The target is Mediator of RNA polymerase II transcription subunit 31 from Galdieria.

Target sequence: MEHSPITEKERFELELELLESFANPMYIHYLAQSGLLDDPAFQRYLHYLQYWQRKPYVYYVEFPHALAFLKLLQVESFRQAMKRQEFALMVYQQQVCSEITCNGK

Starting nanobody, numbered sequentially along the chain: EVQLVESGGGLVQAGGSLGLSCSASGLDFSRVEMGWYRQAPGKQREFVARIFIRGITDYADTVKGRFTISRDNAKNTVYLQMNSLKPEDTAVYYCSSVDIDDNEYWGQGTLVTVSS

Here is the predicted structure of the unmutated complex.
């Protein structure tokens, strides 16, 4: 925290921007294919980002499904499955159905 | 093994000040929120103050403006500075920790007695 080359405000904004990018399952697919989701250091960082699930940080999150995907990203089988385009498209379709079409049923 | 050890409790006159500290071991201090609770004899344990992972603070209404919570991640320590103490602040003060996974840890407590 102290002696960071970036300010606390800049860190807050960068982390929030990254977190909200997880709202896009196809971006998660890209990360999976690149090998980043297999990096233990990145996995520890994903676990750390879970603090955005908690008050007061959760109040700043614009896209709640980013938090849902962050939770799934803690699960190894989800990270591996997201390497497959077919699975990522299925996740995308389930997201669209949940948010728009299926909520009325 | 996670351990939280409070220190700094004692006897103080009304209107006085007292600083409490809580040393944490066996956890990653940068990934926990820390808090202080208190319990007076015959009463329920009540929230006093907490400090979140990135440093935002929260206080009970009864202590706002008089108590200040702070943390030093390099020393794995949380502090509670108590000013303008009242006899009603007499209690056993407990340090608490909640990690990102919602695991809760508690210290053994330190007694603060505020005399008239």
């Amino acid at each position: 925290m102290e002696h960071s080359p970036i300010t606390e405000k800049e860190r807050f904004e960068l982390e929030l921007e990254l977190l909200e990018s997880f709202a896009n399952p196809m971006y998660i697919h890209y990360l999976a294919q690149s090998g980043l989701l297999d990096d233990p250091a990145f996995q520890r960082y994903l676990h750390y980002l879970q603090y955005w699930q908690r008050k007061p940080y959760v109040y700043y999150v614009e896209f709640p499904h980013a938090l849902a995907f962050l939770k799934l990203l803690q699960v190894e089988s989800f990270r591996q499955a997201m390497k497959r385009q077919e699975f990522a498209l299925m996740v995308y379709q389930q997201q669209v159905c949940s948010e728009i079409t299926c909520n009325g049923k | 093994e996670v351990q939280l050890v409070e220190s700094g409790g004692g006897l103080v006159q009304a209107g006085g000040s007292l600083g409490l500290s809580c040393s944490a071991s066996g956890l990653d201090f940068s990934r926990v929120e820390m808090g202080w609770y208190r319990q007076a004899p015959g009463k329920q344990r009540e929230f006093v103050a907490r400090i979140f992972i990135r440093g935002i603070t929260d206080y009970a209404d009864t202590v706002k403006g008089r108590f200040t919570i702070s943390r030093d991640n390099a020393k794995n320590t949380v502090y509670l500075q108590m000013n303008s103490l009242k006899p009603e602040d007499t209690a056993v003060y407990y340090c608490s920790s909640v990690d990102i996974d919602d695991n809760e840890y508690w210290g053994q407590g330190t007694l603060v007695t505020v005399s008239s």

All structures and binding effects here are computational predictions, not experimental measurements.

Problem: With the starting nanobody as the template, what does the CDR3 substitution I100Q do?

Solution: It is computed to be unfavorable. The binder's Ile100 packs against the target's His47, Tyr48 and Gln50, whereas the mutant cannot be placed reliably on the target. A polar amide probably suits this largely aromatic patch less well than a hydrocarbon side chain.

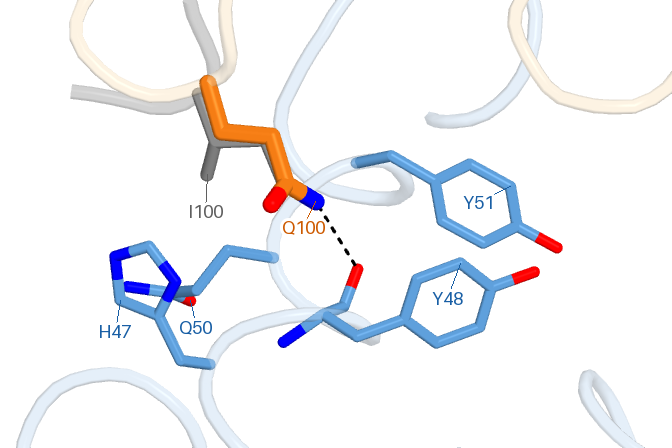
I100Q is shown with the target's His47, Tyr48, Gln50 and Tyr51, with the old side chain in gray, the new one in orange and target residues in blue. These views use one predicted model apiece and draw its polar contacts as dashes; the text follows the consensus of the predictions, so the two can differ.

Problem: How does G55A, in CDR2, compare with the template?

Solution: The mutant is expected to be a weaker binder. The binder's Gly55 only grazes the target's Tyr57, so contacts do little to explain why the mutant's placement is uncertain. The loop may need a backbone shape that glycine adopts most easily.

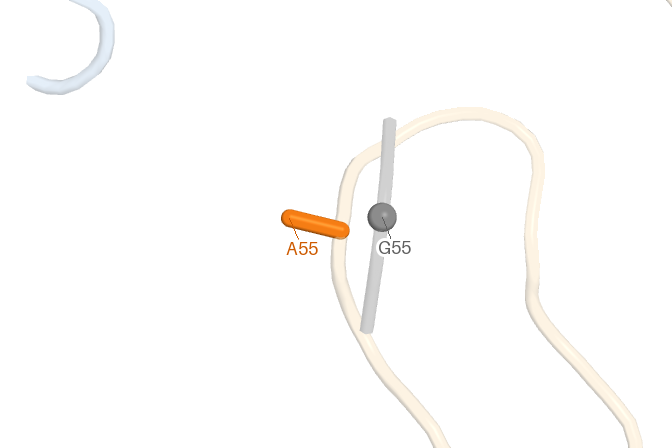
G55A is overlaid on the template's pose, with no target residue near enough to draw.

Problem: What follows from D102S in CDR3?

Solution: This substitution is computed to be unfavorable. The binder's Asp102 forms a salt bridge with the target's Arg54, and no dependable pose emerges with serine. A hydroxyl can hydrogen-bond but cannot supply the negative charge, which probably matters here.

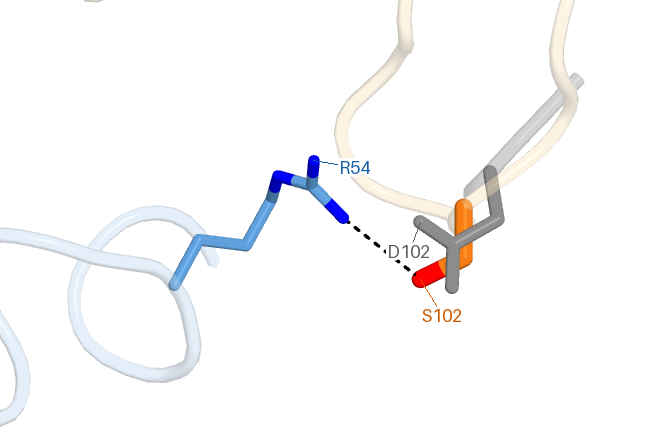
D102S is shown with the target's Arg54.

Problem: How does a mutant carrying F52L and I53Y, both in CDR2, fare?

Solution: It is expected to be a much weaker binder. In the template, Phe52 rests on the target's Lys55, Pro56 and Tyr57, and Ile53 on its Tyr51. The mutant has no clear binding position. Losing one ring and adding another next door may spoil the fit, but the two effects cannot be separated.

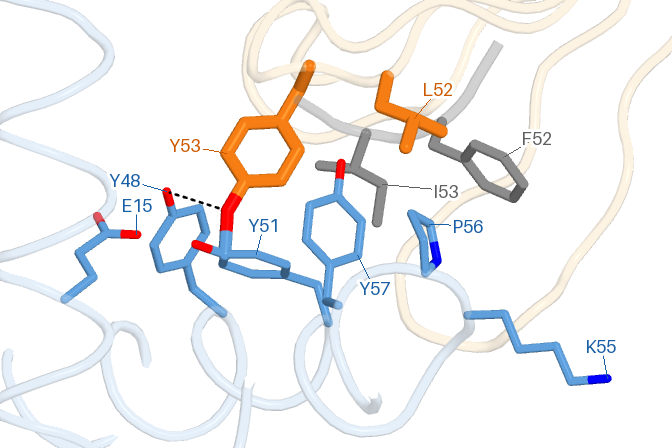
F52L and I53Y are shown with target residues including Tyr51, Lys55, Pro56 and Tyr57.

Problem: What happens when R31V in CDR1 is combined with D101Q in CDR3?

Solution: The pair is computed to be unfavorable. The binder's Arg31 hydrogen-bonds to the backbone of the target's Arg44 and packs against its Tyr48, while the binder's Asp101 hydrogen-bonds to the target's His47. The mutant's pose is unresolved. Valine lacks arginine's reach and glutamine lacks aspartate's charge, and either could be responsible.

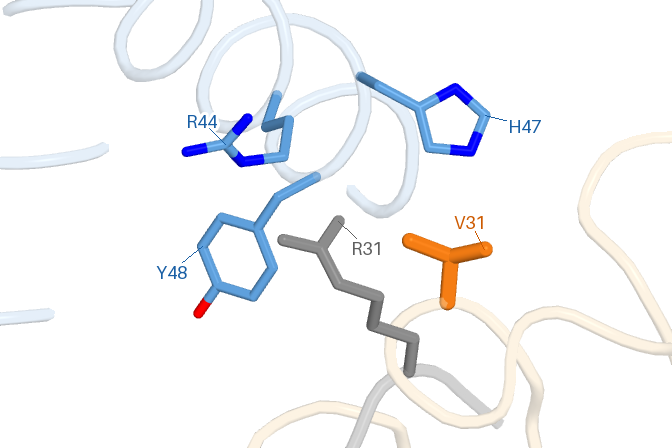
R31V is shown with the target's Arg44, His47 and Tyr48.

Problem: What is the effect of D99Q in CDR3?

Solution: A much weaker binder is expected. The binder's Asp99 makes only glancing contact with the target's Arg54, yet glutamine leaves the complex poorly defined. That contact hardly explains so large an effect; aspartate may shape the loop or add useful negative charge nearby.

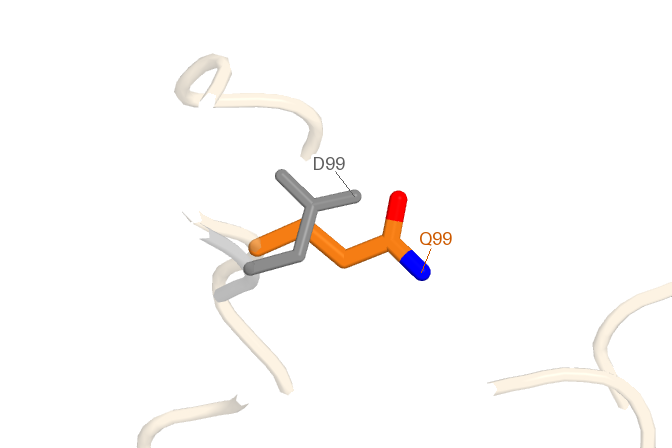
D99Q is overlaid on the template's pose, with no target residue within drawing range.

Problem: How do E33L in CDR1 and F52W in CDR2 perform together?

Solution: They are computed to be strongly unfavorable. Leucine cannot keep the salt bridge between the binder's Glu33 and the target's Arg54. Tryptophan may also be too bulky where Phe52 meets the target's Lys55, Pro56 and Tyr57. No trustworthy pose results, and neither substitution can be blamed individually.

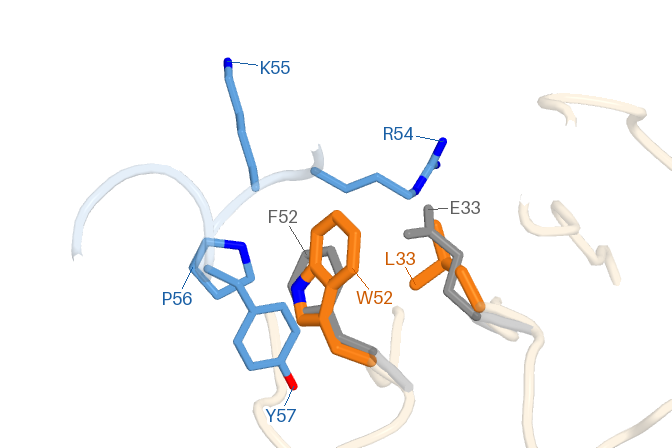
F52W and E33L are overlaid on the template's pose beside the target's Arg54, Lys55, Pro56 and Tyr57.

Problem: What does G55K do in CDR2?

Solution: It is computed to be unfavorable. The binder's Gly55 just brushes the target's Tyr57, and the lysine mutant has no settled position. Since a small neutral side chain and a long charged one both do worse, the loop probably prefers glycine itself.

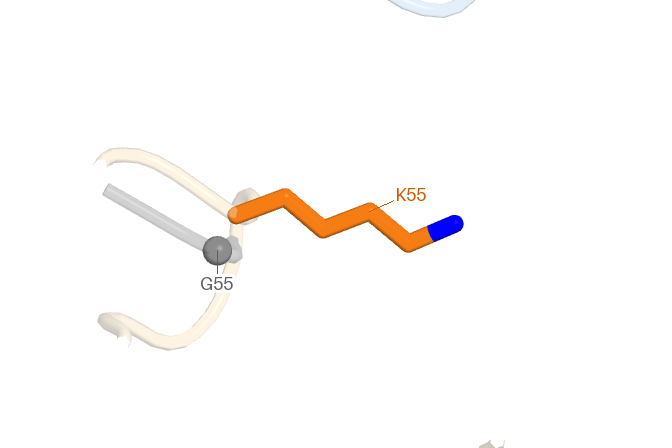
G55K is shown, with no target residue close enough to appear.

Problem: How does the combination of I56N in CDR2 and D101G in CDR3 fare?

Solution: This mutant is expected to be a far weaker binder. The template's Ile56 lies against the target's Pro56 and Tyr57, and its Asp101 hydrogen-bonds to the target's His47. The mutant's placement is unreliable. Asparagine offers less packing surface and glycine removes the hydrogen-bonding side chain, so both may contribute.

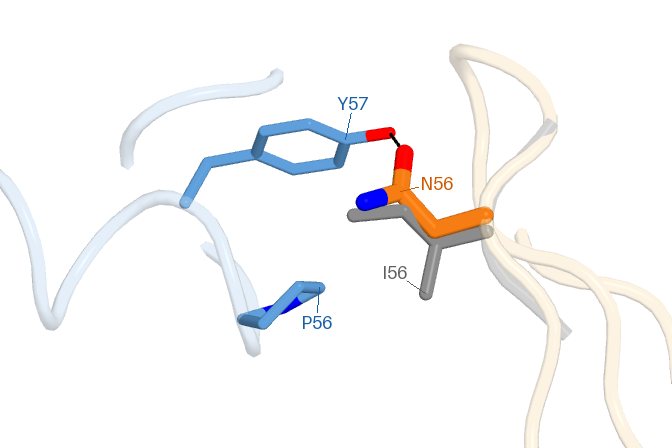
I56N is shown with the target's Pro56 and Tyr57.

Problem: What results from R31K in CDR1 together with R54V in CDR2?

Solution: The pair is computed to be roughly neutral, and the template stays. Before, the binder's Arg31 meets the target's Arg44 and Tyr48. The binder's Arg54 forms a salt bridge with the target's Glu8, hydrogen-bonds to Tyr48 and Tyr57, and packs against Tyr51, Tyr57 and the like-charged Arg11.

The mutant sits differently, with Val54 against the target's hydrophobic Leu72 and Val91 and Lys31 skimming its Ser98. The result therefore does not show that the original site tolerates either substitution.

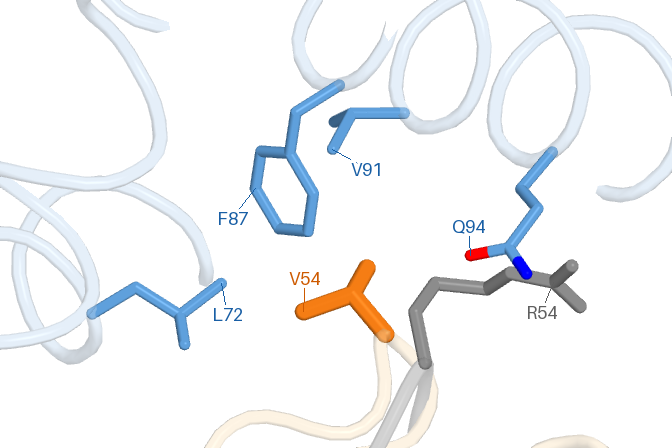
R54V is shown with the target's Leu72, Phe87, Val91 and Gln94, with the template overlaid on the mutant's pose.

Problem: What is the consequence of D101E in CDR3?

Solution: It is computed to be highly unfavorable. The binder's Asp101 hydrogen-bonds to the target's His47, while glutamate yields no credible pose. The charge is unchanged, which suggests that side-chain length and geometry matter.

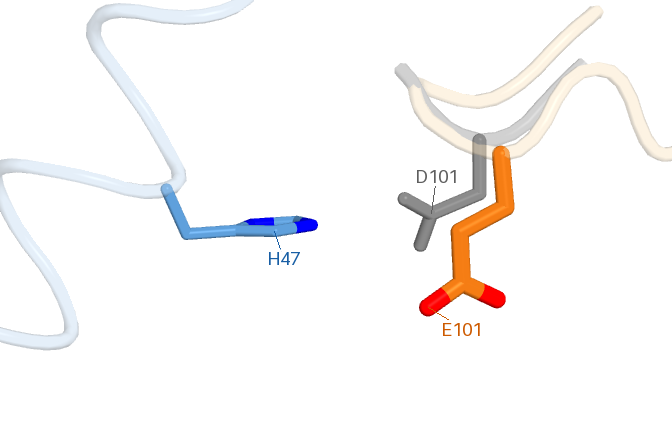
D101E is overlaid on the template's pose beside the target's His47.

Problem: How does R31E in CDR1 compare with the template?

Solution: Expect a weaker binder. Glutamate might seem a good partner for the target's Arg44, but the binder's Arg31 bonds to that residue's backbone and leans on the target's Tyr48. A carboxylate cannot donate that hydrogen bond, which may be why the mutant's pose is uncertain.

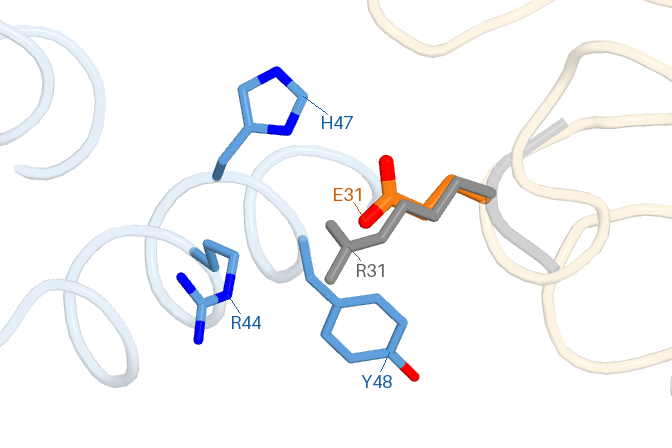
R31E is shown with the target's Arg44, His47 and Tyr48.

Problem: What do I56H in CDR2 and V98L in CDR3 do together?

Solution: They are computed to be favorable, and this mutant becomes the template. His56 keeps isoleucine's packing against the target's Pro56 and Tyr57 and adds a hydrogen bond to Tyr57. The longer Leu98 packs against the target's Arg54, which valine scarcely reaches. These gains apparently outweigh the loss of the binder's Glu33 salt bridge to that arginine, though neither substitution can be credited alone.

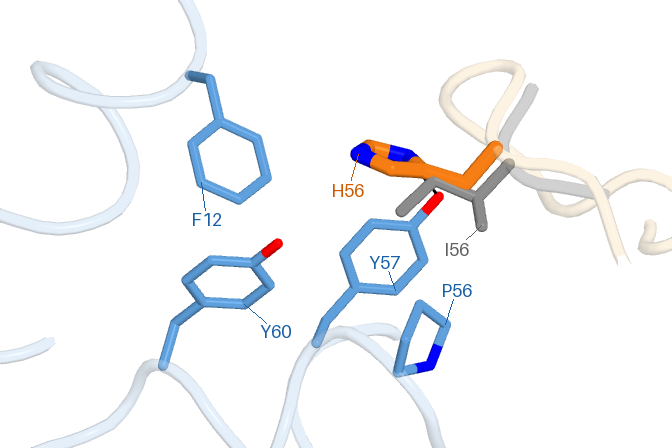
I56H is shown with the target's Phe12, Pro56, Tyr57 and Tyr60.

Problem: What does the CDR2 substitution R54V do in this template?

Solution: The mutant is expected to be a much weaker binder. Here the binder's Arg54 forms salt bridges with the target's Glu8 and Glu15, despite the nearby Arg11, and both packs against and hydrogen-bonds to Tyr51 and Tyr57. Valine gives no convincing pose, presumably lacking the reach and charge this site needs. The earlier, neutral mutant containing Val54 sits elsewhere.

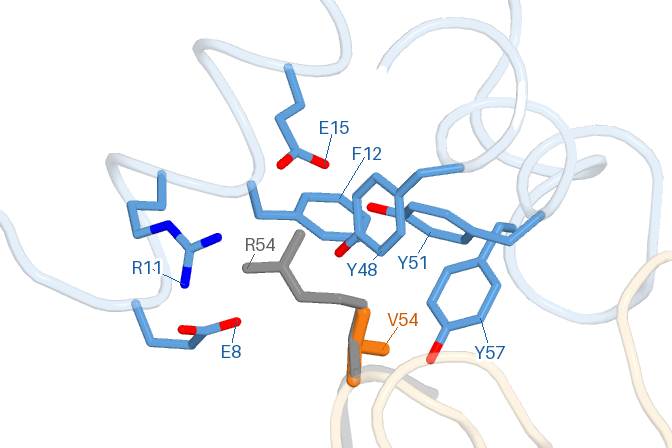
R54V is overlaid on the template's pose among target residues including Glu8, Arg11, Glu15, Tyr51 and Tyr57.

Problem: What is the effect of I100L in CDR3?

Solution: It is computed to be favorable and is carried into the template. Ile100 packs against the target's His47, Tyr48 and Gln50; Leu100 keeps His47 and Tyr48 and trades Gln50 for Tyr51. Unlike glutamine, leucine remains hydrophobic, and branching farther from the backbone may fit these rings better.

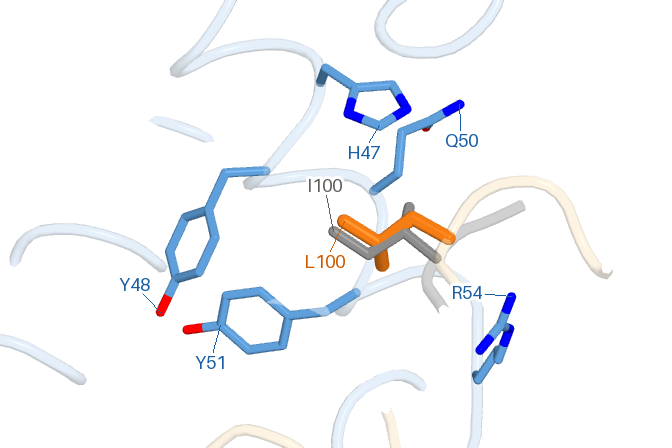
I100L is shown with the target's His47, Tyr48, Gln50, Tyr51 and Arg54.

Problem: How does D99W in CDR3 fare?

Solution: A far weaker binder is expected. The template's Asp99 now hydrogen-bonds through its backbone to the target's Arg54, and the mutant cannot be positioned with confidence. Tryptophan could in principle keep a backbone bond, so, as with glutamine, the cause may be altered loop shape or lost charge.

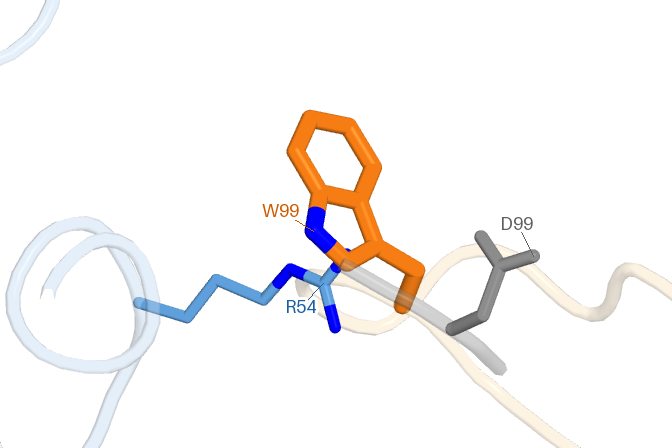
D99W is overlaid on the template's pose beside the target's Arg54.

Problem: What follows from R50F in CDR2?

Solution: The substitution is computed to be strongly unfavorable. The binder's Arg50 lies near the target's like-charged Lys55, yet replacing it with phenylalanine leaves no well-defined pose. Relieving repulsion is evidently not enough, and a rigid hydrophobic ring may fit poorly here.

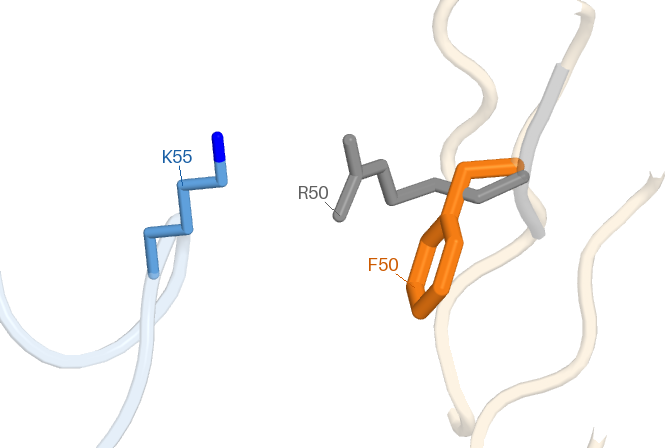
R50F is overlaid on the template's pose beside the target's Lys55.

Problem: What follows from R50D in CDR2?

Solution: This mutant is expected to be a stronger binder and becomes the template. Asp50 makes only slight contact with the target's Lys55, but arginine's repulsion is gone, and the binder's Glu33 regains its salt bridge with the target's Arg54. Given the phenylalanine result, the benefit probably depends on a small, acidic side chain beside this basic loop.

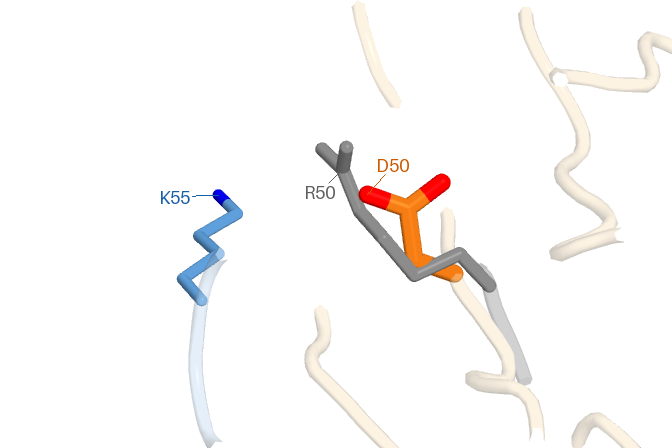
R50D is shown with the target's Lys55.

The best design overall carries R50D, I56H, V98L and I100L. It is expected to be a much stronger binder than the starting nanobody, although its interface is predicted with only moderate confidence.

Final sequence: EVQLVESGGGLVQAGGSLGLSCSASGLDFSRVEMGWYRQAPGKQREFVADIFIRGHTDYADTVKGRFTISRDNAKNTVYLQMNSLKPEDTAVYYCSSLDLDDNEYWGQGTLVTVSS

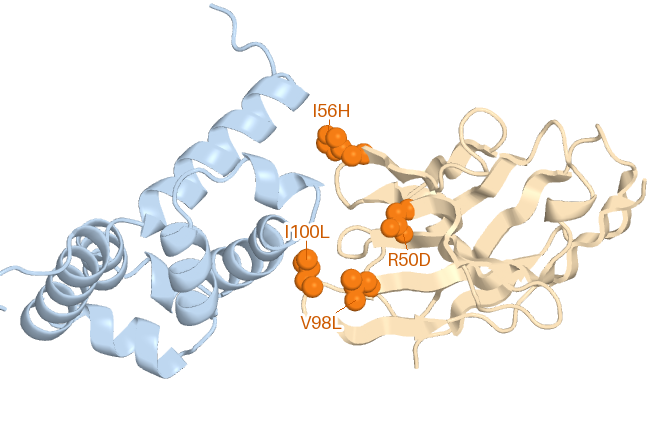
The whole complex is shown with the target in pale blue, the binder in pale orange and side chains that differ from the start as orange spheres.

The predictions favor acidic residues around the target's basic loop. In the final model, the binder's Glu33 and Asp102 pair with the target's Arg54, supported by Leu98 and the backbone of Asp99. The binder's Asp58 pairs with the target's Lys55, with Asp50 nearby. The target's Glu8 and Glu15 call for the opposite charge, supplied by the binder's Arg54.

Along the target's helix from Arg44 to Tyr51, the predictions favor hydrophobic leucine at binder position 100, a short aspartate at 101 for His47, and a long hydrogen-bond donor, arginine, at 31. The binder's Asp28 also pairs with the target's Arg44, and its Ile53 packs against Tyr48. The target's Pro56 and Tyr57 accommodate the rings of the binder's Phe52 and His56, although those positions are varied only in paired substitutions.

The predictions disfavor adding a side chain at Gly55, replacing Asp99, lengthening Asp101, removing the charge at binder positions 54 or 102, and placing glutamate at 31, glutamine at 100 or phenylalanine at 50.